Engineer: The target is the Rho-binding antiterminator from a Gemmatimonadota bacterium, and the binder is an antibody Fv.

Target sequence: MPGSDMPGNDKTDEYQPIACSFHDRLEAAAVTRTECELVYRGSDGAQATEVLRIADVFSRDGAEYITNDAGEQIRLDRIISLDGVALPPD

Starting design: VH: QVQLVESGGGSVQPGRSLRLSCEASGFTLSDYYMHWVRQPPGKGLEWVSSINPKGGNTAYADSVKGRFTISRDNARNSLYLQMNSLRLEDTAFYYCAKMSVDIADPRASFQYWGQGTLVTVSS VL: QSVLTQPPSASGTPGQRVTISCSGSSSNSGLSNIYWYQQLPGTAPKLLIYRNSYRASGVPDRFSGSRSGTSASLAISGLRSEDEADYYCAASKLSEVPRWVFGTGTKVTVL

Structure prediction before any mutation:
């Protein structure tokens, strides 16, 4: 169904796969369980920064996620950088 | 249209067993960590148990460890709590819950709770 | 076991601001993110606040959460009769699966 004129929120709902090299960085961080600085795009479009430990990386419904040490999740395509290393373009 | 529906509650004598079931509709249970939370009548909420999406990792409150077993049947979209060696203090409403939240997106931070099923343990 | 301590009750008249504290024990130093739940009589808990200060979808902005150190607070401004309920804070810690702890609970009465 092409031609959706919905507000821009529909672009943020579709998962866009991330580069394999960045995925590997997230998996490595989950294995080491060290505190990381994550920069991400919140639902309001604003950039946010959080220090957290990545506890898991997984797939759900065709999208990929990480969880922190409280079980709170974030979809990988919301991530801007990990420890200063930016998400590469597709 | 999302629902979690608990069943299997009832009255039993101490030392007996019950099995609670929770059937999910409107979402795929296998994607989520799932939880049992209980509340004795007139008292506060107490976490009971959690299970990971695949079912291989579990955790229990100290008060139930060794007596209760959480499990899931992802093909049936169902969660279970096997309660053995029941005690008077296990009397409570038992809630099935998806308690996931998202760091970046409030729209993905829906929690779903059932309406609870009452377990009464009495002589 | 970890304990999140809340006052057993709080009260106010309509329009007033009520605050509810949530504090962890010393074994919970470095307190995890705090969640707040409302439980109306005879119903399941409903998520109000997650990750200390974010409102869940559909929650009015007169509910707000904050955290300072090992303490967290829920504020209800513009108190209304429908706010009469039990309120619980909660936190989780993931090892292999989330382990939750709920606060002792606060009954809010609207006078």
């Amino acid at each position: 169904m092409p031609g959706s004129d919905m507000p821009g929120n529909d672009k943020t709902d579709e998962y866009q796969p991330i580069a394999c090299s960045f995925h590997d960085r997230l998996e490595a961080a989950a294995v080491t369980r060290t505190e990381c600085e994550l920069v991400y795009r919140g639902s309001d479009g604003a950039q946010a920064t959080e220090v957290l430990r990545i506890a898991d990386v997984f797939s759900r419904d065709g999208a990929e996620y990480i969880t922190n040490d409280a079980g709170e999740q974030i979809r990988l395509d919301r991530i801007i950088s990990l420890d200063g290393v930016a998400l590469p373009p597709d | 249209q999302v629902q979690l529906v608990e069943s299997g509650g009832g009255s039993v004598q101490p030392g007996r067993s019950l099995r609670l079931s929770c059937e999910a509709s409107g979402f795929t249970l296998s994607d989520y960590y799932m939880h049992w939370v209980r509340q004795p009548p007139g008292k506060g909420l107490e976490w009971v148990s959690s299970i990971n999406p695949k079912g291989g990792n579990t955790a229990y409150a100290d008060s139930v460890k060794g007596r209760f077993t959480i499990s899931r049947d992802n093909a049936r979209n169902s969660l279970y709590l096997q309660m053995n060696s029941l005690r008077l203090e296990d009397t409570a409403f038992y809630y099935c819950a998806k308690m996931s939240v998202d760091i970046a997106d409030p729209r993905a931070s829906f929690q779903y709770w059932g309406q609870g099923t009452l377990v009464t343990v009495s002589s | 076991q970890s304990v999140l301590t809340q006052p057993p009750s709080a009260s106010g008249t309509p329009g007033q601001r009520v605050t509810i504290s949530c504090s962890g024990s010393s074994s919970n130093s470095g307190l995890s993110n705090i969640y707040w739940y409302q439980q109306l009589p005879g119903t399941a808990p409903k998520l109000l606040i997650y990750r200390n200060s974010y409102r869940a979808s559909g929650v009015p902005d007169r509910f707000s959460g904050s955290r300072s150190g090992t303490s967290a607070s829920l504020a209800i401004s513009g108190l209304r009769s429908e706010d009469e309920a039990d309120y619980y804070c909660a936190a989780s810690k993931l090892s292999e699966v989330p382990r939750w702890v709920f606060g002792t609970g606060t009954k809010v009465t609207v006078l």

Analyst: All structures and binding changes here are computed predictions, not laboratory measurements.

Engineer: Numbering sequentially along each chain, what happens with tyrosine in place of VL Arg51, in CDR-L2?

Analyst: The modelled interaction gets much weaker. VL Arg51 forms salt bridges with the target's Glu50 and Glu72, and with tyrosine there is no reliable prediction of how the binder sits. This acidic pair probably needs a positive partner, which a neutral ring cannot supply. The starting design remains the incumbent.

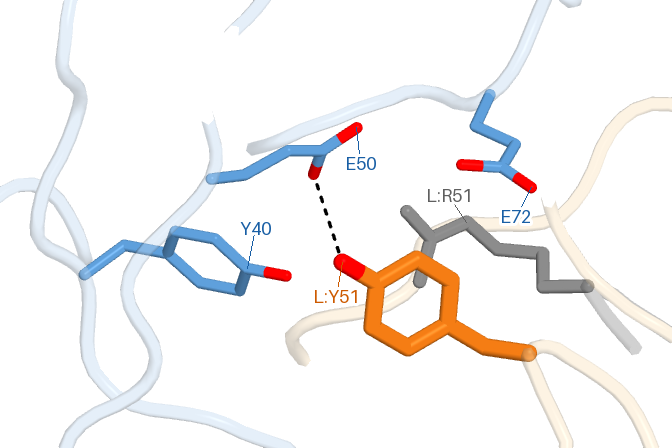
Tyrosine in place of VL Arg51 near target Tyr40, Glu50 and Glu72, with the old side chain gray, the new one orange and target residues blue. Dashes in these pictures mark polar contacts in a single prediction; the discussion ignores those that don't recur across predictions.

Engineer: What about glycine in place of VH Asp31, in CDR-H1, with threonine in place of VH Pro53, in CDR-H2?

Analyst: The predicted effect is positive, and this mutant becomes the incumbent. VH Asp31 lies against the target's Arg60 but also near its Asp61, a like charge. Glycine removes that charge and hydrogen-bonds through its backbone to target Arg60 and Gln73. Where proline has no consistent contact, VH Thr53 hydrogen-bonds to target Asp56. Less repulsion and new hydrogen bonds could both help, so neither edit gets sole credit.

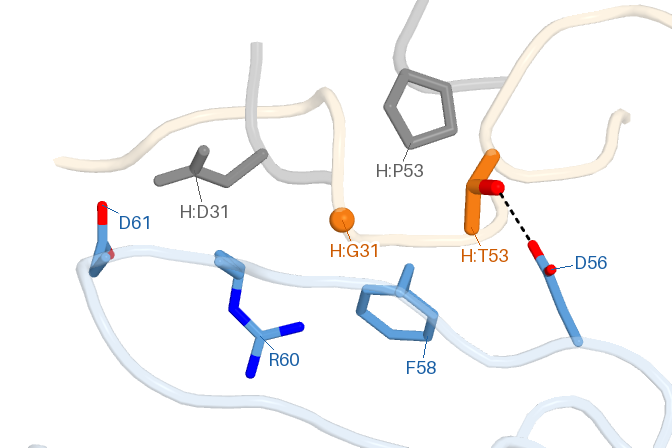
Glycine in place of VH Asp31 and threonine in place of VH Pro53, with target Asp56, Phe58, Arg60 and Asp61.

Engineer: And histidine in place of VH Gly31, with threonine in place of VH Tyr32?

Analyst: That weakens the modelled interaction, so the incumbent stays. Histidine rests on the target's Phe58 and keeps the backbone bond to Gln73, but not to Arg60. VH Tyr32 both packs against and hydrogen-bonds to that arginine, whereas the shorter threonine only grazes Gln73. Losing hold of target Arg60 is a likely cost, though both edits contribute to that loss.

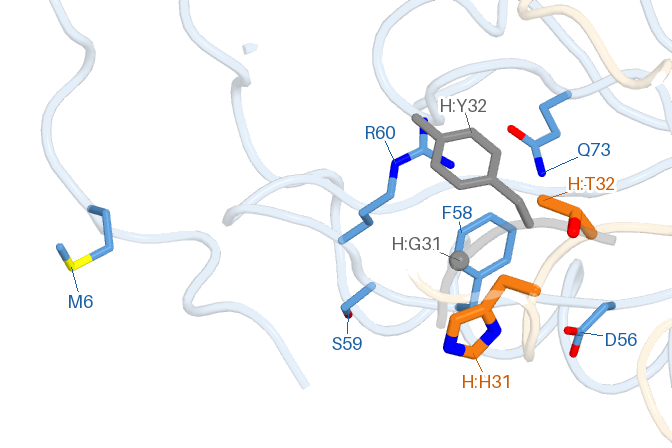
Histidine in place of VH Gly31 and threonine in place of VH Tyr32, with target Phe58, Arg60 and Gln73.

Engineer: How does phenylalanine in place of VH Tyr33, also in CDR-H1, fare?

Analyst: The predicted effect is about neutral. Tyrosine lies against the target's Gly71, and phenylalanine keeps that contact while adding Thr67. The hydroxyl seems dispensable, but the edit is not carried forward.

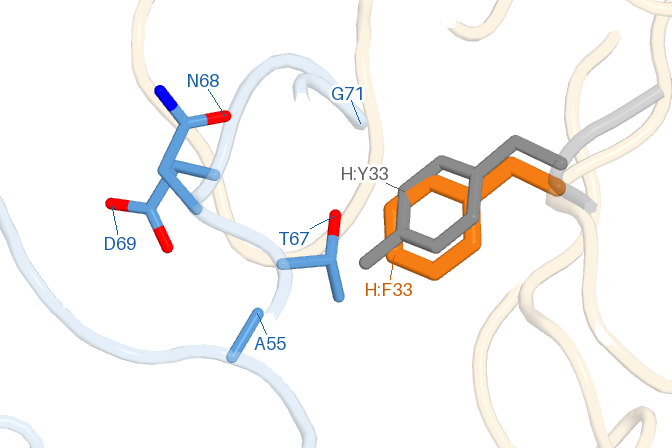
Phenylalanine in place of VH Tyr33, with target Ala55, Thr67 and Gly71.

Engineer: What does arginine in place of VH Gly55, in CDR-H2, do?

Analyst: The modelled interaction gets stronger, giving a new incumbent. Glycine has no lasting contact, while arginine forms a salt bridge with the target's Asp56, despite coming near the like charge of target Arg33. VH Asn52 also gains a hydrogen bond to Asp56, and both it and VH Tyr33 now pack against target Phe58. A salt bridge from VH Arg107 to target Asp13 goes, but a better fit along the Asp56 strand appears to outweigh that.

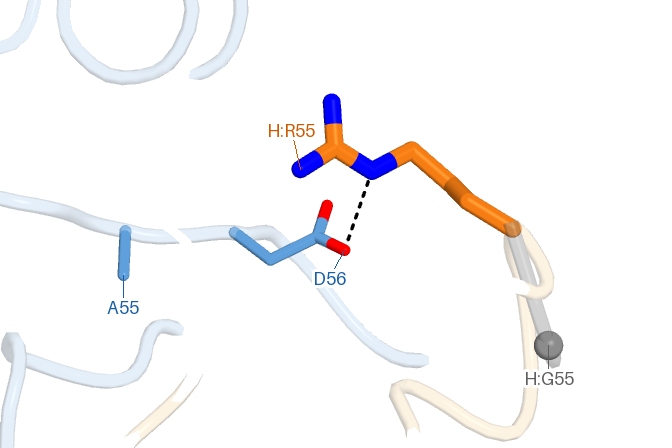
Arginine in place of VH Gly55, with the old binder laid onto the new pose and target Ala55 and Asp56 drawn.

Engineer: What about glycine in place of VL Pro98, in CDR-L3?

Analyst: Its predicted effect is negative, and proline stays. The ring sits against Ala70 in a target loop, and glycine trades that for a backbone hydrogen bond with neighbouring Asp69. CDR-L3 gains other contacts, but VH Tyr33 and VH Asn52 leave target Phe58, and VH Lys54 loses its salt bridge to target Asp56. Proline's rigidity may help both chains fit at once.

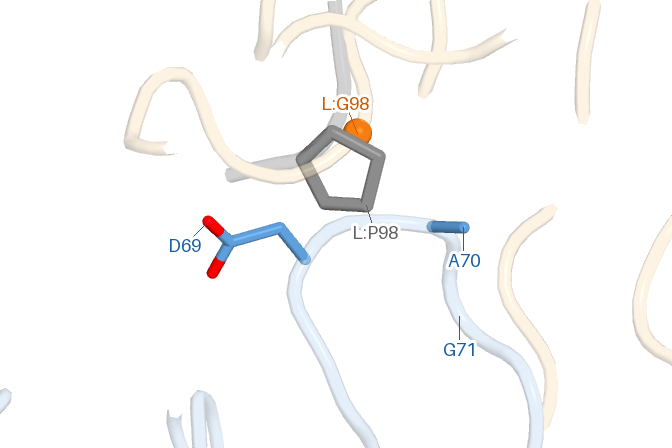
Glycine in place of VL Pro98, with target Asp69, Ala70 and Gly71.

Engineer: And histidine in place of VH Met99, in CDR-H3?

Analyst: The modelled interaction weakens, leaving the incumbent as it is. Methionine makes no regular target contact, and histidine only brushes the target's Ala70 and Gly71. VH Arg107 regains its salt bridge, but the same contacts with target Phe58 and Asp56 disappear as in the previous mutant. Methionine may support the binder's own shape.

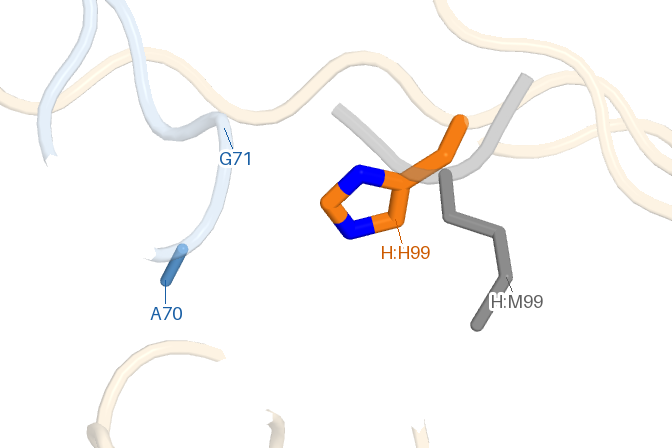
Histidine in place of VH Met99, with target Ala70 and Gly71.

Engineer: What comes of tryptophan in place of VH Tyr32?

Analyst: A negative predicted effect, so tyrosine is kept. Tryptophan still lies against the target's Arg60 but lacks the hydrogen bond. This suggests that an aromatic face is not enough, since tyrosine also offers a hydroxyl that can accept a bond from arginine.

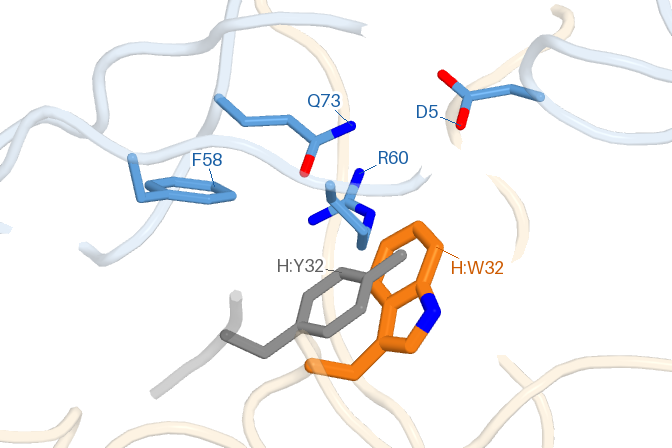
Tryptophan in place of VH Tyr32, with target Phe58, Arg60 and Gln73.

Engineer: Take arginine in place of VH Tyr33, together with glycine in place of VH Arg107, in CDR-H3.

Analyst: The modelled interaction gets weaker, and neither edit is retained. The tyrosine ring covers the target's Phe58, Thr67 and Gly71, while arginine keeps only Gly71. VH Asn52 and VH Lys54 also lose bonds to target Asp56. VH Arg107 only skims target Asp13 and Ser43, and glycine has no stable contact. I suspect the missing ring, but the edits are not separated.

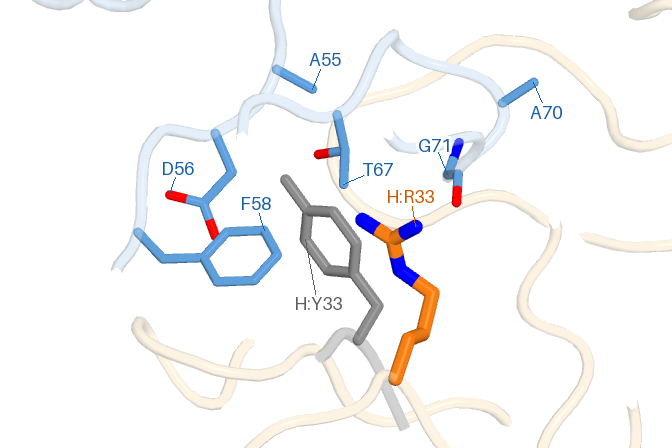
Arginine in place of VH Tyr33, with target Asp56, Phe58, Thr67 and Gly71.

Engineer: What happens with leucine in place of VH Arg55?

Analyst: The predicted effect is strongly negative, so arginine stays. Leucine cannot replace the salt bridge to the target's Asp56 and finds no steady partner. VH Asn52 loses its bond to that aspartate, and VH Tyr33 comes away from target Phe58 and Thr67. With glycine and leucine both behind arginine, charge seems more useful here than bulk alone.

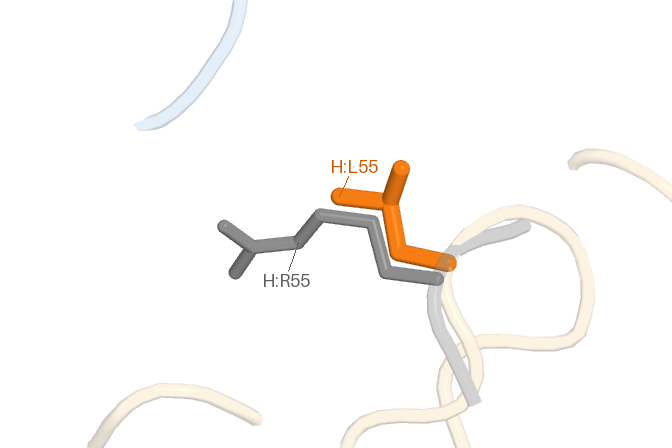
Leucine in place of VH Arg55, with the old binder laid onto the new pose and no target residue near enough to draw.

Engineer: How about phenylalanine in place of VH Tyr33, with glycine in place of VL Ser95, in CDR-L3?

Analyst: This pair strengthens the modelled interaction and becomes the incumbent. Phenylalanine keeps tyrosine's contacts with the target's Phe58, Thr67 and Gly71. Serine only grazes target Arg33 and Asp69, whereas glycine hydrogen-bonds to Asp69 through its backbone, perhaps thanks to its flexibility. VL Leu94 stops packing against that aspartate, and VH Val101 gains a backbone bond with target Gly71. Phenylalanine's earlier neutral result points toward glycine, but that comes from a different background, and this glycine is never tried alone.

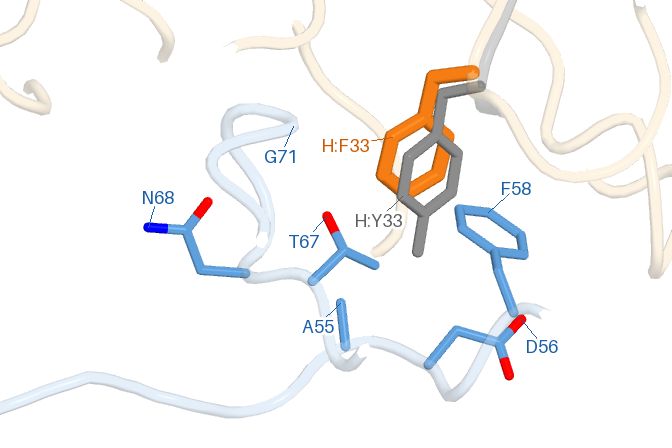
Phenylalanine in place of VH Tyr33, with target Phe58, Thr67 and Gly71.

Engineer: On this incumbent, what does histidine in place of VH Met99 do?

Analyst: The predicted effect is negative, and the edit is dropped. Unlike methionine, histidine hydrogen-bonds to the backbone of the target's Ala70 and rests on Gly71. VH Ser100 and VH Asp102 also gain bonds to target Gln73. These added contacts do not explain the decline.

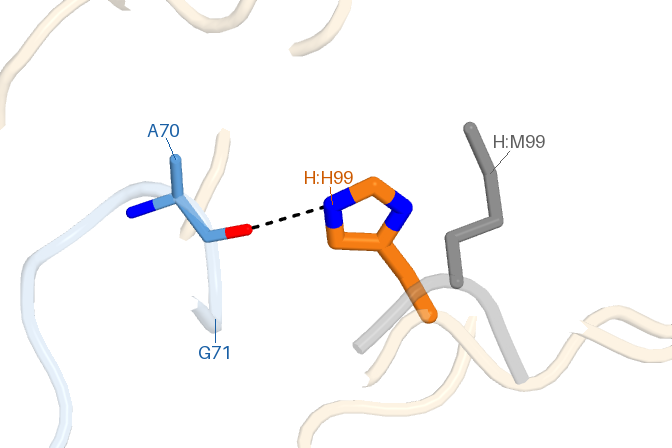
Histidine in place of VH Met99, with target Ala70 and Gly71.

Engineer: And arginine in place of VH Lys54, in CDR-H2, with histidine in place of VH Met99?

Analyst: The modelled interaction is weaker, so the incumbent holds. Arginine preserves lysine's salt bridge to the target's Asp56 and its packing on Phe58, but loses a hydrogen bond to the Val57 backbone. Histidine hardly reaches target Gly71, and the backbone bonds from VH Val101 to Gly71 and VL Gly95 to Asp69 vanish. Since histidine alone is unfavorable, arginine's share is unclear.

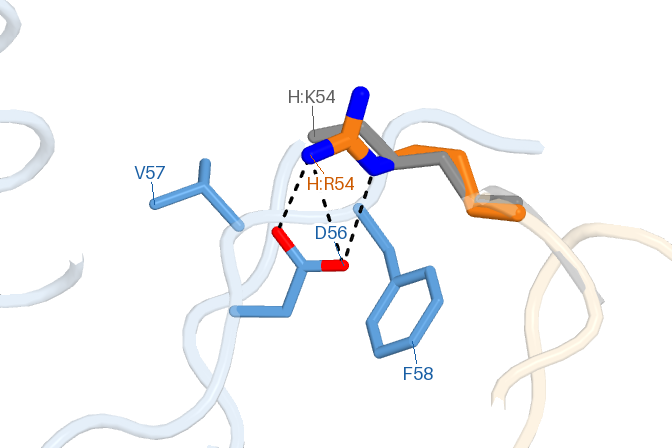
Arginine in place of VH Lys54, with target Asp56, Val57 and Phe58.

Engineer: What about arginine in place of VH Asn57, also in CDR-H2, with histidine in place of VH Met99?

Analyst: Together they have a negative predicted effect and are set aside. Neither asparagine nor arginine consistently reaches the target, and histidine just brushes its Ala70 and Gly71. VH Thr28, VH Phe33 and VH Asn52 lose contacts with target Asp61, Phe58 and Asp56, respectively. The added charge finds no partner, though histidine could account for the decline.

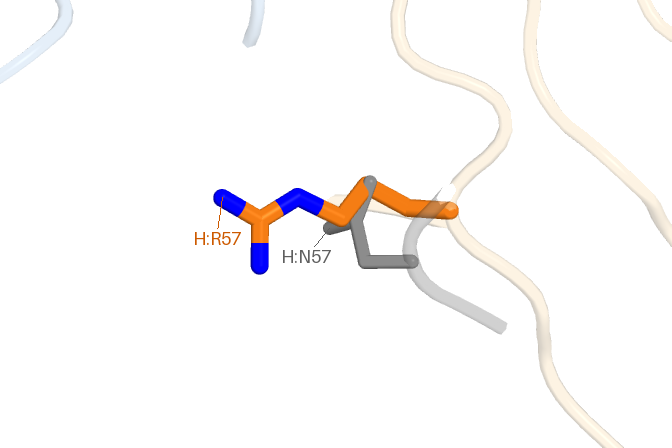
Arginine in place of VH Asn57, with no target residue close enough to show.

Engineer: And histidine in place of VH Met99, with glycine in place of VL Pro98?

Analyst: The modelled interaction becomes far weaker, and neither is adopted. Histidine now lies against the target's Glu72, and glycine again swaps packing on Ala70 for a backbone bond with Asp69. Despite gains elsewhere, VH Phe33 and VH Asn52 leave target Phe58, and VH Thr28 loses target Asp61. Each edit is unfavorable alone, so their costs may add up.

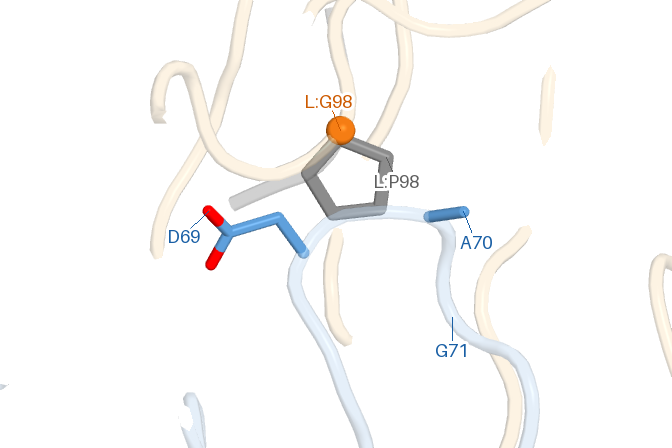
Glycine in place of VL Pro98, with target Asp69, Ala70 and Gly71.

Engineer: Which design comes out best overall?

Analyst: The incumbent, carrying VH Gly31, VH Phe33, VH Thr53, VH Arg55 and VL Gly95. Its modelled interaction is far stronger than the starting design's, and its interface is confidently predicted.

Final design: VH: QVQLVESGGGSVQPGRSLRLSCEASGFTLSGYFMHWVRQPPGKGLEWVSSINTKRGNTAYADSVKGRFTISRDNARNSLYLQMNSLRLEDTAFYYCAKMSVDIADPRASFQYWGQGTLVTVSS VL: QSVLTQPPSASGTPGQRVTISCSGSSSNSGLSNIYWYQQLPGTAPKLLIYRNSYRASGVPDRFSGSRSGTSASLAISGLRSEDEADYYCAASKLGEVPRWVFGTGTKVTVL

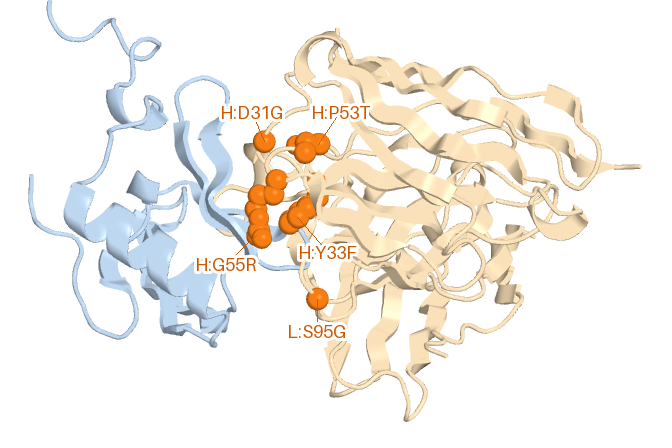
The whole final complex, with the target pale blue, the binder pale orange and side chains that differ from the start as orange spheres.

Engineer: So what does this target want from a binder?

Analyst: The predictions favor a positive side chain at VL position 51 facing the target's Glu50 and Glu72, with VL Asn33 and VL Tyr35 also hydrogen-bonding to Glu72. In CDR-H3, VH Val101 and VH Ile103 pair through their backbones with the target strand at Gly71 and Gln73, while VH Ile103 and VH Ala104 give nonpolar cover to target Tyr40. Those CDR-H3 positions are never varied.

Target Arg60 is best met by VH Tyr32 and the backbone of VH Gly31, and target Phe58, Thr67 and Gly71 by an aromatic ring at VH position 33. Around target Asp56, the predictions favor polar and basic residues: VH Asn52, VH Lys54 and VH Arg55. The Asp56 bonds of VH Arg55 and VH Thr53 are absent from the final model, so their exact roles are uncertain. VL Gly95 and VL Pro98 suit the target loop at Asp69 and Ala70.

The predictions disfavor tyrosine at VL position 51, leucine at VH position 55, tryptophan at VH position 32, histidine at VH position 99 and glycine at VL position 98. New contacts often fail to pay when those around target Asp56 and Phe58 are lost.